The target was protein GrpE from the Parcubacteria group.

Target sequence: MDEPEIIEAELENGSPPDPIEKLNTLKEKLKAIEEEKKQYLEGWQRAKADLINSRRDEERKMSDWRGMIENQVILEFMPVLDSFEIALKHRHEPPMPEDSMRGFQLIYAQLLDTLRRLGVQPIKTKNEMFDPAFHEAIEEIETDAPSGRIIEEIQKGYRRGEVLLRPARVKVAK

Starting antibody Fv, numbered sequentially along each chain: VH: EVQLQQSGAEVVRSGASVKLSCTASGFSFTRLVIHWVKQRPEKGLEWIGWILNEWLSKYVPKFQGKATMTADTSSNTAYLQLSSLTSEDTAVYYCNAWDLESSSTPAYWGQGTLVTVSA VL: DIVMTQSQKFMSTSVGDRVSITCKASQNVGSYVAWYQQKPGQSPKLMIYSASTRYTGVPDRFTGSGSGTDFTLTISNMQSEDLADYFCQQSYSSYYTFGAGTKLELK

A model of the two together, with the target as the first chain:
């Protein structure tokens, strides 16, 4: 592509080149070189724009992937939260003395502070109507409450910003 | 040092609901456990349950369905809602705070809120 | 539920007397018992926890004793400011319960 045509004097053939023909040949080569230069410039500008766009796309993909991995890691801790809630709410025999209860409450509070800093929030169920965007109905119960009212939370649900990590599992009024 | 301020006395009709408040000062609310206690002269003190911030609460079985505990961490306030009120719900209601970071038994009590249920 | 029974609802006493208030648990609660004092128009105040440990600021004349099922709050050299209701409470179970109270009155 960058191999310029070398114009040599043709004296070896016994005739000097026609000056007008040589000038026209140079003009044609100059025009071709200018056109080639323009094409390279346009190609460079396009490649530069493509690189900028590619970097932007890579940054967006990395951010999205990081968010997905973080949500998956956080989700793996939900069974630990469920176990703490069982231990704290439904402790049976043997009894849990006050000092043991306070110890578990402290550890649970520390865990919740960490989750809160990561943007994790519980799904609201108290005095709420069933919403399939956030809740999973496990059982319908005949009661005096309005149809679709959440009666009991069986398993706590969680969200992180706009992302549902896990729906709340609830019993609803029939 | 630590103070719990409860909402004022309430007079409410039978069958209605009431919502009481308990605001903490001088503490980090996220490390407080708020207990609720009911007191009637003839029945003494009855523990209702506890709430740990906005996330977790535990109730004595007899108060499940009657009492609903909530909290608002941004205002350092715990709430007790009593539903389907009857004359049996006429009582003074206390909040009590347990600082989870303290190694001693906590003893911080609110001043109490009288709830009177009228026919 | 663990029932905390204070058999004496009222006790008549005089300044300077030694007073013993009893509390019986329906099952073994170890030493997970607290004693509260309540004066008219006031919230309860913690006096004794872990059956025998005085809370900060509680006068030495208040002594808690007992373990298992039988607990006693003893006030030596009774003072007029000690006239109040006294409640025991167990914290052995995650469902706390209180005694019905014992009211100290002047003779």
């Amino acid at each position: 592509m960058d191999e310029p045509e070398i114009i040599e004097a043709e004296l070896e053939n016994g005739s000097p080149p026609d000056p007008i023909e040589k000038l026209n040949t140079l003009k044609e080569k100059l025009k071709a070189i200018e056109e080639e230069k323009k094409q390279y410039l346009e190609g460079w500008q396009r490649a530069k724009a493509d690189l900028i766009n590619s970097r932007r796309d890579e940054e967006r993909k990395m951010s999205d992937w990081r968010g997905m991995i973080e949500n998956q890691v956080i989700l793996e801790f939900m069974p630990v939260l469920d176990s703490f809630e069982i231990a704290l709410k439904h402790r049976h025999e043997p009894p849990m003395p006050e000092d043991s209860m306070r110890g578990f409450q402290l550890i649970y509070a520390q865990l919740l502070d960490t989750l809160r800093r990561l943007g994790v929030q519980p799904i609201k169920t108290k005095n709420e109507m069933f919403d399939p965007a956030f809740h999973e109905a496990i059982e319908e119960i005949e009661t005096d409450a309005p149809s679709g009212r959440i009666i009991e939370e069986i398993q706590k649900g969680y969200r992180r910003g706009e992302v549902l990590l896990r729906p709340a599992r609830v019993k609803v009024a029939k | 040092e630590v103070q719990l301020q409860q909402s004022g006395a309430e007079v409410v009709r039978s069958g209605a609901s009431v919502k009481l408040s308990c605001t903490a000062s001088g503490f980090s609310f996220t490390r407080l456990v708020i207990h609720w206690v009911k007191q009637r002269p003839e029945k003494g003190l009855e523990w209702i349950g506890w709430i740990l911030n906005e996330w977790l609460s535990k109730y004595v079985p007899k108060f499940q369905g009657k009492a609903t505990m909530t909290a608002d961490t941004s205002s350092n306030t715990a709430y007790l809602q009593l539903s389907s009120l009857t004359s049996e719900d006429t009582a003074v209601y206390y909040c009590n705070a347990w600082d989870l970071e303290s190694s001693s038994t906590p003893a911080y009590w609110g001043q109490g809120t009288l709830v009177t249920v009228s026919a | 539920d663990i029932v905390m029974t204070q058999s004496q609802k009222f006790m008549s006493t005089s300044v300077g007397d030694r007073v013993s208030i009893t509390c019986k648990a329906s099952q073994n609660v170890g030493s997970y018992v607290a004693w509260y004092q309540q004066k008219p128009g006031q919230s309860p105040k913690l006096m004794i926890y872990s059956a025998s440990t005085r809370y900060t600021g509680v006068p030495d004349r208040f002594t808690g004793s007992g373990s298992g099922t039988d607990f006693t709050l003893t006030i030596s050299n009774m003072q007029s400011e000690d006239l109040a209701d006294y409640f025991c409470q167990q914290s052995y179970s995650s469902y706390y319960t209180f005694g019905a109270g014992t009211k100290l009155e002047l003779k």

All structures and binding effects described here, however plausible, were computed rather than measured.

## Mutant 1

Per the model, light-chain Ser94→Glu sharply lowered binding relative to the starting design, the first incumbent. This CDR-L3 serine had grazed target Arg91, Met96 and Met101. Glutamate added length and charge, but no reliable complex emerged to explain the loss.

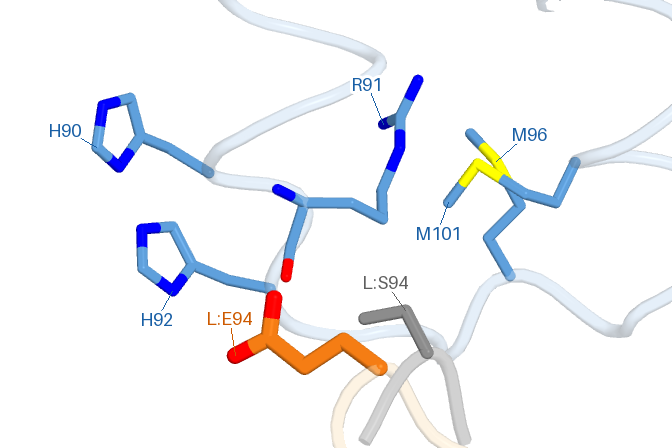
Light-chain Ser94→Glu overlaid on the earlier pose, with the old side chain gray, the new one orange, and target residues including Arg91, Met96 and Met101 blue. Dashes in these pictures mark polar contacts in a single prediction; a bond that most other predictions lack is treated as absent in the text.

## Mutant 2

The heavy-chain Ser104→Pro/light-chain Ser31→Thr/light-chain Tyr95→His/light-chain Tyr96→Thr mutant was predicted to bind far worse. The backbone of heavy-chain Ser104, in CDR-H3, had hydrogen-bonded to target Arg102, a geometry that proline may have distorted. Light-chain Tyr95 and Tyr96 had only brushed target Lys89 and Glu98, respectively, and light-chain Ser31 had no stable partner. No single swap could be blamed.

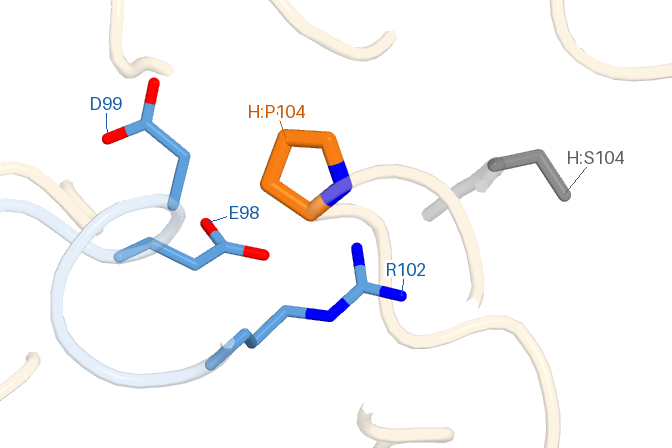
Heavy-chain Ser104→Pro overlaid on the earlier pose, with target Glu98, Asp99 and Arg102.

## Mutant 3

One swap was made, heavy-chain Leu100→Ala, and the predicted outcome was a steep decline in binding. The CDR-H3 leucine had rested against Arg102, Gln105 and Leu106 on a target helix. Alanine's methyl group was probably too short to cover that surface.

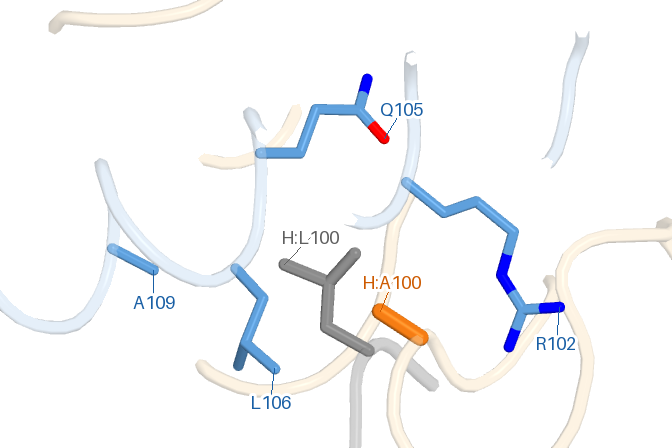
Heavy-chain Leu100→Ala overlaid on the earlier pose, with target Arg102, Gln105 and Leu106.

## Mutant 4

After heavy-chain Arg31→Asn, modelled binding fell far below the incumbent's. This CDR-H1 arginine had formed a salt bridge with target Asp113. Short, neutral asparagine could not supply that charge pairing, which likely accounted for the drop.

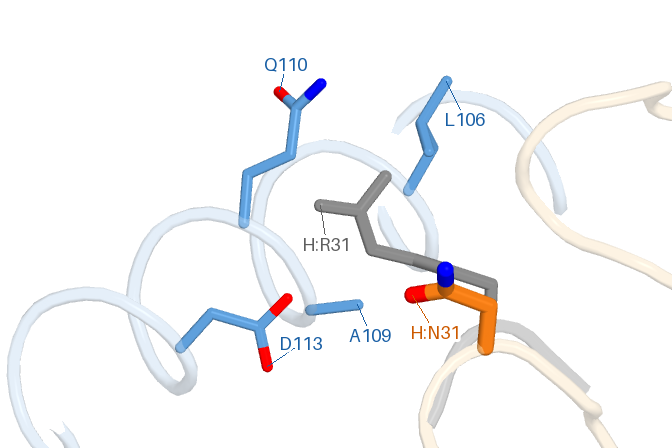
Heavy-chain Arg31→Asn overlaid on the earlier pose, with target Gln110 and Asp113.

## Mutant 5

The heavy-chain Arg31→Pro/heavy-chain Leu56→Gly/heavy-chain Ser103→Gln/light-chain Tyr96→Gly mutant was expected to bind much more weakly. Besides the salt-bridging arginine, it lost the CDR-H2 leucine that had nestled among target Glu85, Leu88, Lys89 and Tyr108. Either loss could have outweighed the other two swaps, whose original residues had only skimmed target Arg102 and Glu98.

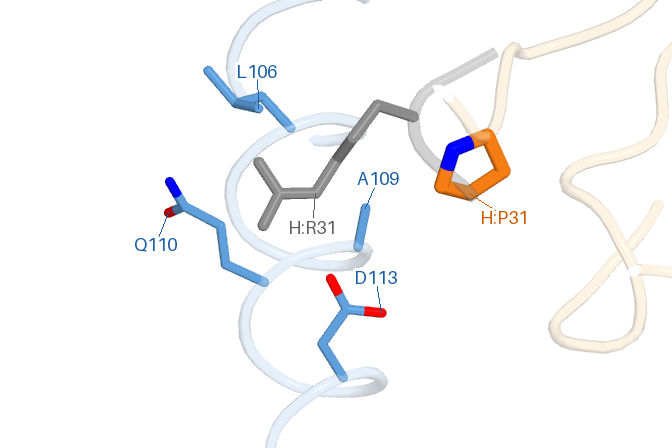
Heavy-chain Arg31→Pro overlaid on the earlier pose, with target Gln110 and Asp113.

## Mutant 6

The binder received heavy-chain Val33→Ala/heavy-chain Lys58→Gln/heavy-chain Glu101→Asp/light-chain Tyr92→His, and the computed result was a large loss of binding. In that order, the original residues had met target Gln105, leaned on Lys89, grazed Leu106, and covered Pro95 and Pro97. Aromatic rings stack well on proline, so losing the tyrosine may have contributed, although its effect was not isolated.

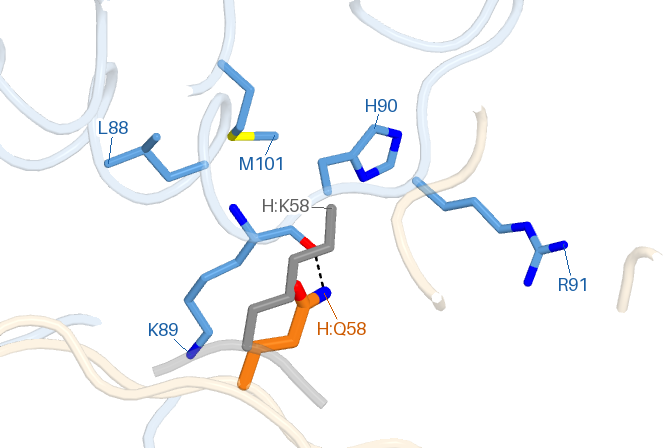
Heavy-chain Lys58→Gln with target Leu88, Lys89 and Arg91.

## Mutant 7

In the model, light-chain Ser91→Gly moved binding steeply downward. This CDR-L3 serine had held target Glu98 through packing, a hydrogen bond between backbones and further hydrogen bonding. Glycine removed the hydroxyl and may also have loosened the backbone.

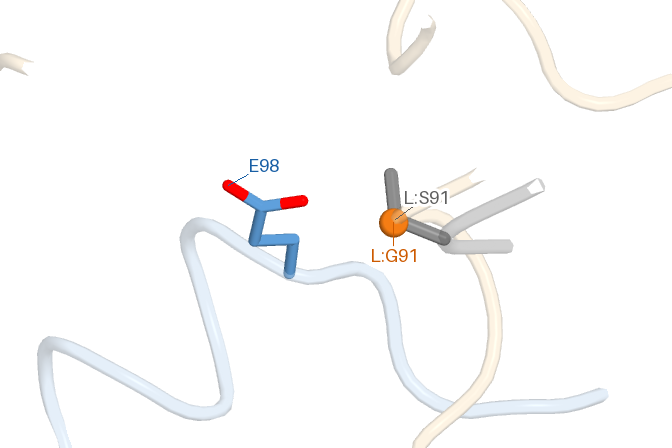
Light-chain Ser91→Gly with target Glu98.

## Mutant 8

The heavy-chain Val33→Ala/heavy-chain Leu52→Asn/heavy-chain Ser104→Gly/light-chain Tyr32→Thr mutant bound far worse, according to the prediction. Heavy-chain Val33 and Leu52 had shared target Gln105, with the leucine also reaching Tyr108 and Ala109, while the serine's backbone had bonded to target Arg102. Light-chain Tyr32, in CDR-L1, had lain against target Pro97 and hydrogen-bonded to Asp99. Reduced nonpolar surface on both chains was a plausible joint cause.

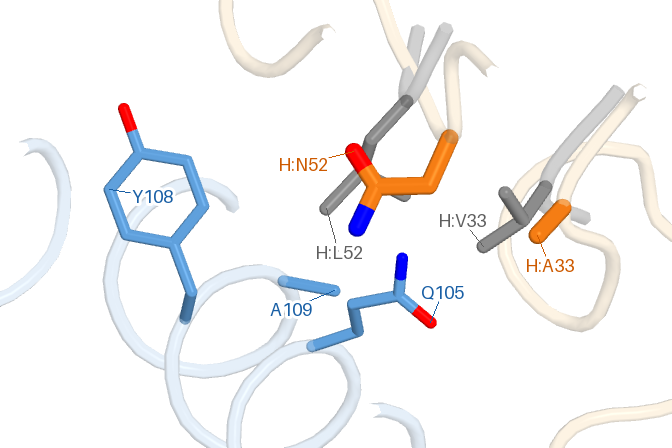
Heavy-chain Leu52→Asn/Val33→Ala overlaid on the earlier pose, with target Gln105, Tyr108 and Ala109.

## Mutant 9

Light-chain Ser94→Ile was introduced, and the predicted outcome was much weaker binding. A hydrophobic residue might have suited nearby target Met96 and Met101, but branched isoleucine perhaps fitted poorly where serine had sat. The mutant could not be placed reliably enough to tell.

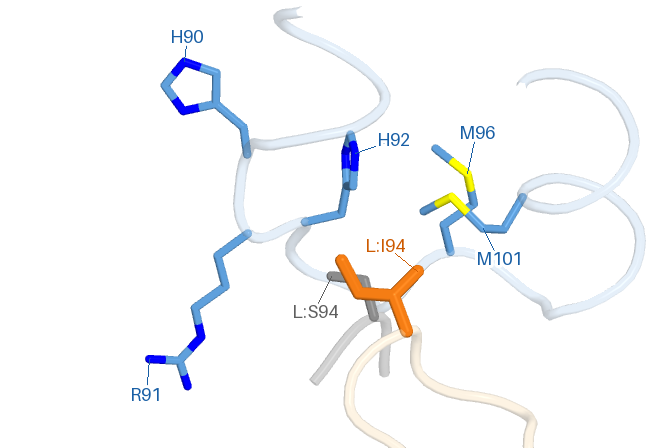
Light-chain Ser94→Ile with target Arg91, Met96 and Met101.

## Mutant 10

Following heavy-chain Val33→Ile/heavy-chain Ser102→Arg/heavy-chain Ser103→Gly/light-chain Tyr96→Lys, computed binding dropped sharply. The valine had contacted target Gln105, and the tyrosine had brushed target Glu98. Both serines had adjoined target Arg102, with heavy-chain Ser102 bonding to it through the backbone. A positive charge beside that arginine may have been repelled, though the swaps were not separated.

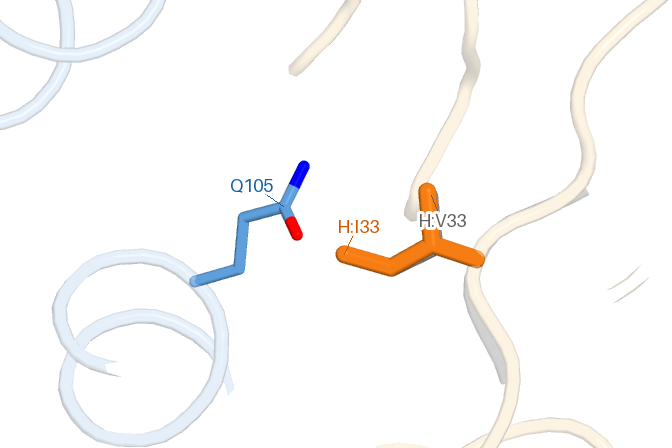
Heavy-chain Val33→Ile overlaid on the earlier pose, with target Gln105.

## Mutant 11

The heavy-chain Lys58→Ser mutant was predicted to bind better and became the incumbent. The CDR-H2 lysine had lain against target Lys89, bringing like charges together. Serine kept the contact, added a hydrogen bond to that residue's backbone and presumably eased the repulsion. Elsewhere, heavy-chain Trp55 reached target Leu115, heavy-chain Gln81 hydrogen-bonded to target Asn127, and the heavy-chain Ser103 backbone bonded to target Arg102.

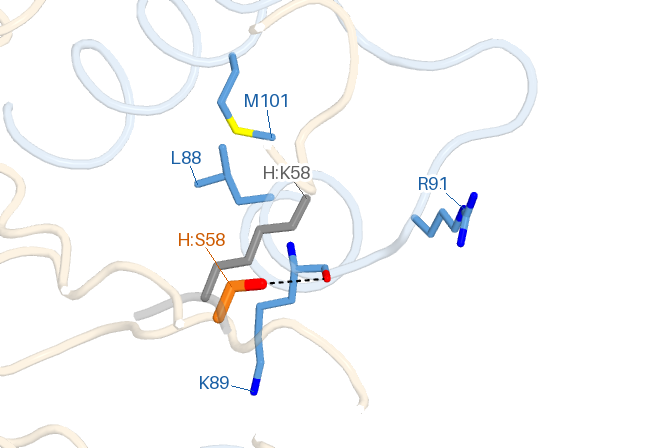
Heavy-chain Lys58→Ser with target Leu88, Lys89 and Arg91.

## Mutant 12

Light-chain Ser94→Glu was made in the new incumbent, and the outcome was improved predicted binding, so the swap was kept. Where serine had merely skirted the target loop, glutamate settled against target Arg91, Pro95, Met96 and Met101 and hydrogen-bonded to the backbones of His92 and Met96. The recent contacts of heavy-chain Trp55 with target Leu115 and heavy-chain Ser103 with target Arg102 were lost.

The same swap had fared very badly in mutant 1, which differed only in retaining heavy-chain Lys58. Its value therefore depended on context, perhaps because the smaller serine let the target loop seat around the glutamate.

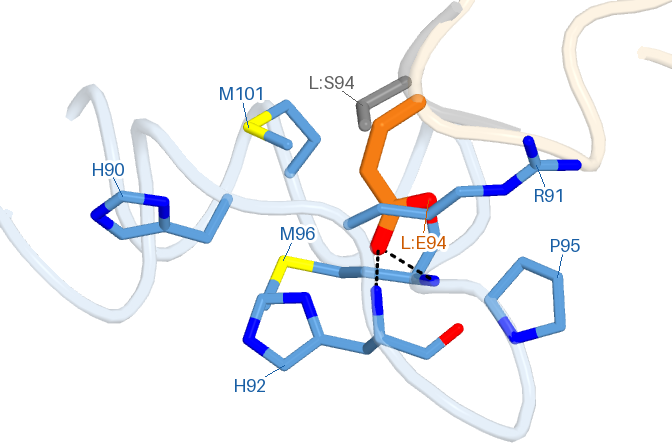
Light-chain Ser94→Glu with target Arg91, His92, Pro95, Met96 and Met101.

## Mutant 13

Per the model, heavy-chain Thr30→Val/light-chain Tyr32→Ile/light-chain Ser93→Lys/light-chain Tyr96→Ile left binding far below the incumbent's. Of the replaced residues, only light-chain Tyr32 had been firmly engaged, and isoleucine could not reproduce its hydrogen bond to target Asp99. The new lysine near target Arg91 was another possible liability.

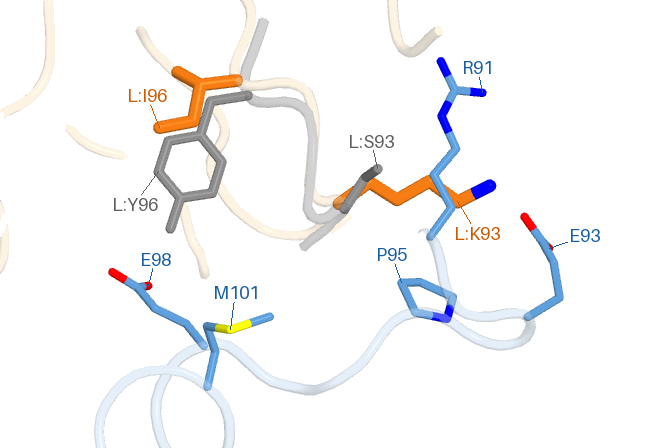
Light-chain Ser93→Lys/Tyr96→Ile with target Arg91, Pro95 and Glu98.

## Mutant 14

The heavy-chain Thr30→Gly/heavy-chain Arg31→Lys/heavy-chain Leu52→Ile/light-chain Ser93→Tyr mutant was expected to bind much worse. The arginine had engaged target Gln110 and Asp113, and the leucine target Tyr108 and Ala109, while the other two residues had been peripheral. Even conservative swaps alter reach and shape, but glycine's flexibility or tyrosine's bulk could equally have been responsible.

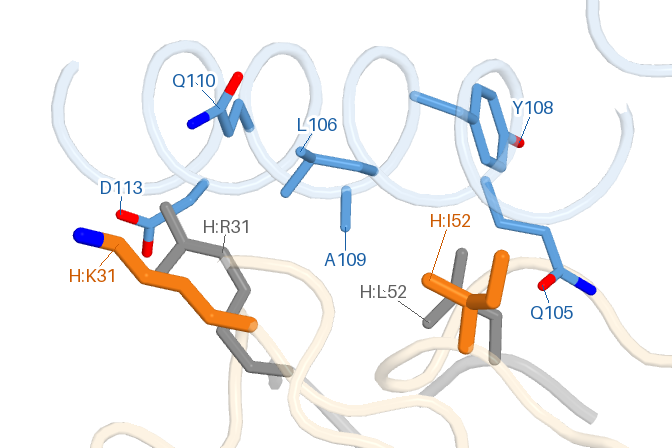
Heavy-chain Leu52→Ile/Arg31→Lys with target Tyr108, Ala109, Gln110 and Asp113.

## Mutant 15

The binder received heavy-chain Asn53→Gln/heavy-chain Trp98→Tyr/heavy-chain Ser103→Glu/light-chain Ser93→Asp. Predicted binding improved, and all four swaps were retained. In CDR-H2, glutamine preserved asparagine's hydrogen bond to target Arg116 and also reached target Leu112. In CDR-H3, tyrosine lay against target Arg102 as tryptophan had, while glutamate found no lasting partner. Light-chain Asp93 replaced serine's glancing contacts with a salt bridge to target Arg91, and heavy-chain Trp55 regained target Leu115. The added packing and charge pairing plausibly helped, but no swap was tested alone.

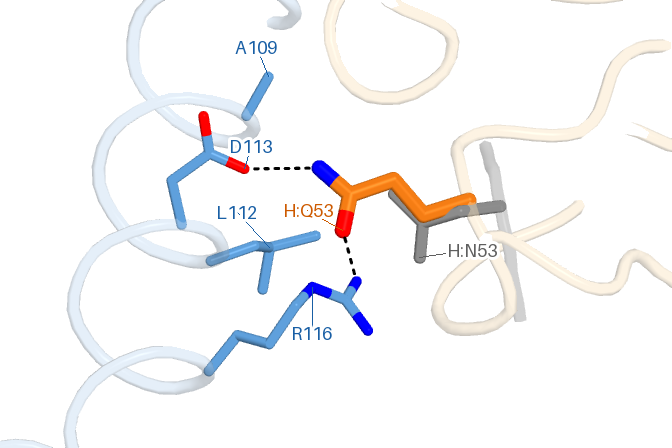
Heavy-chain Asn53→Gln with target Leu112, Asp113 and Arg116.

## Final design and target preferences

Mutant 15 was the best design, with far better predicted binding than the start. It carried heavy-chain Asn53→Gln/Lys58→Ser/Trp98→Tyr/Ser103→Glu and light-chain Ser93→Asp/Ser94→Glu, and its interface was modelled with moderate confidence.

Final sequence: VH: EVQLQQSGAEVVRSGASVKLSCTASGFSFTRLVIHWVKQRPEKGLEWIGWILQEWLSSYVPKFQGKATMTADTSSNTAYLQLSSLTSEDTAVYYCNAYDLESESTPAYWGQGTLVTVSA VL: DIVMTQSQKFMSTSVGDRVSITCKASQNVGSYVAWYQQKPGQSPKLMIYSASTRYTGVPDRFTGSGSGTDFTLTISNMQSEDLADYFCQQSYDEYYTFGAGTKLELK

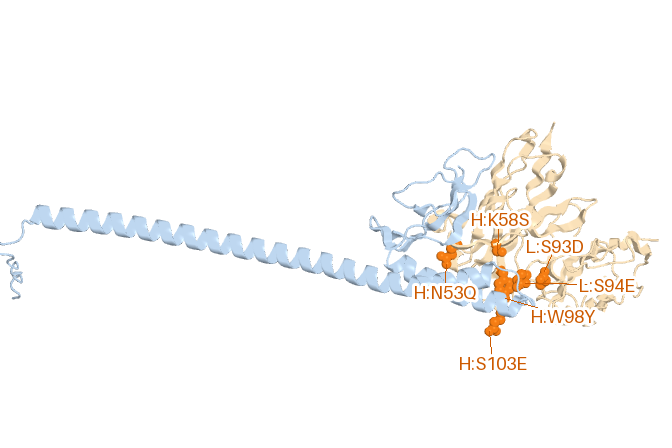
The final complex, with the target pale blue, the binder pale orange and side chains differing from the start as orange spheres.

Along the target's helices, the predictions favored substantial hydrophobic side chains at heavy-chain Leu52, Trp55, Leu56 and Leu100, with the most direct evidence for Leu100. Complementary charges bordered them: heavy-chain Arg31 faced target Asp113, and heavy-chain Glu54 faced target Arg116. Around the target loop, the favored arrangement had light-chain Tyr32 and Tyr92 against the prolines, light-chain Ser91 bonded to target Glu98, and acidic light-chain residues 93 and 94 near target Arg91. Light-chain Glu94 helped only once heavy-chain position 58 held a small, neutral serine.

The predictions argued against trimming heavy-chain Leu100 or light-chain Ser91, neutralizing heavy-chain Arg31 and, at least in the starting background, putting isoleucine at light-chain position 94. More tentatively, they disfavored positive charge beside target Lys89, Arg91 or Arg102.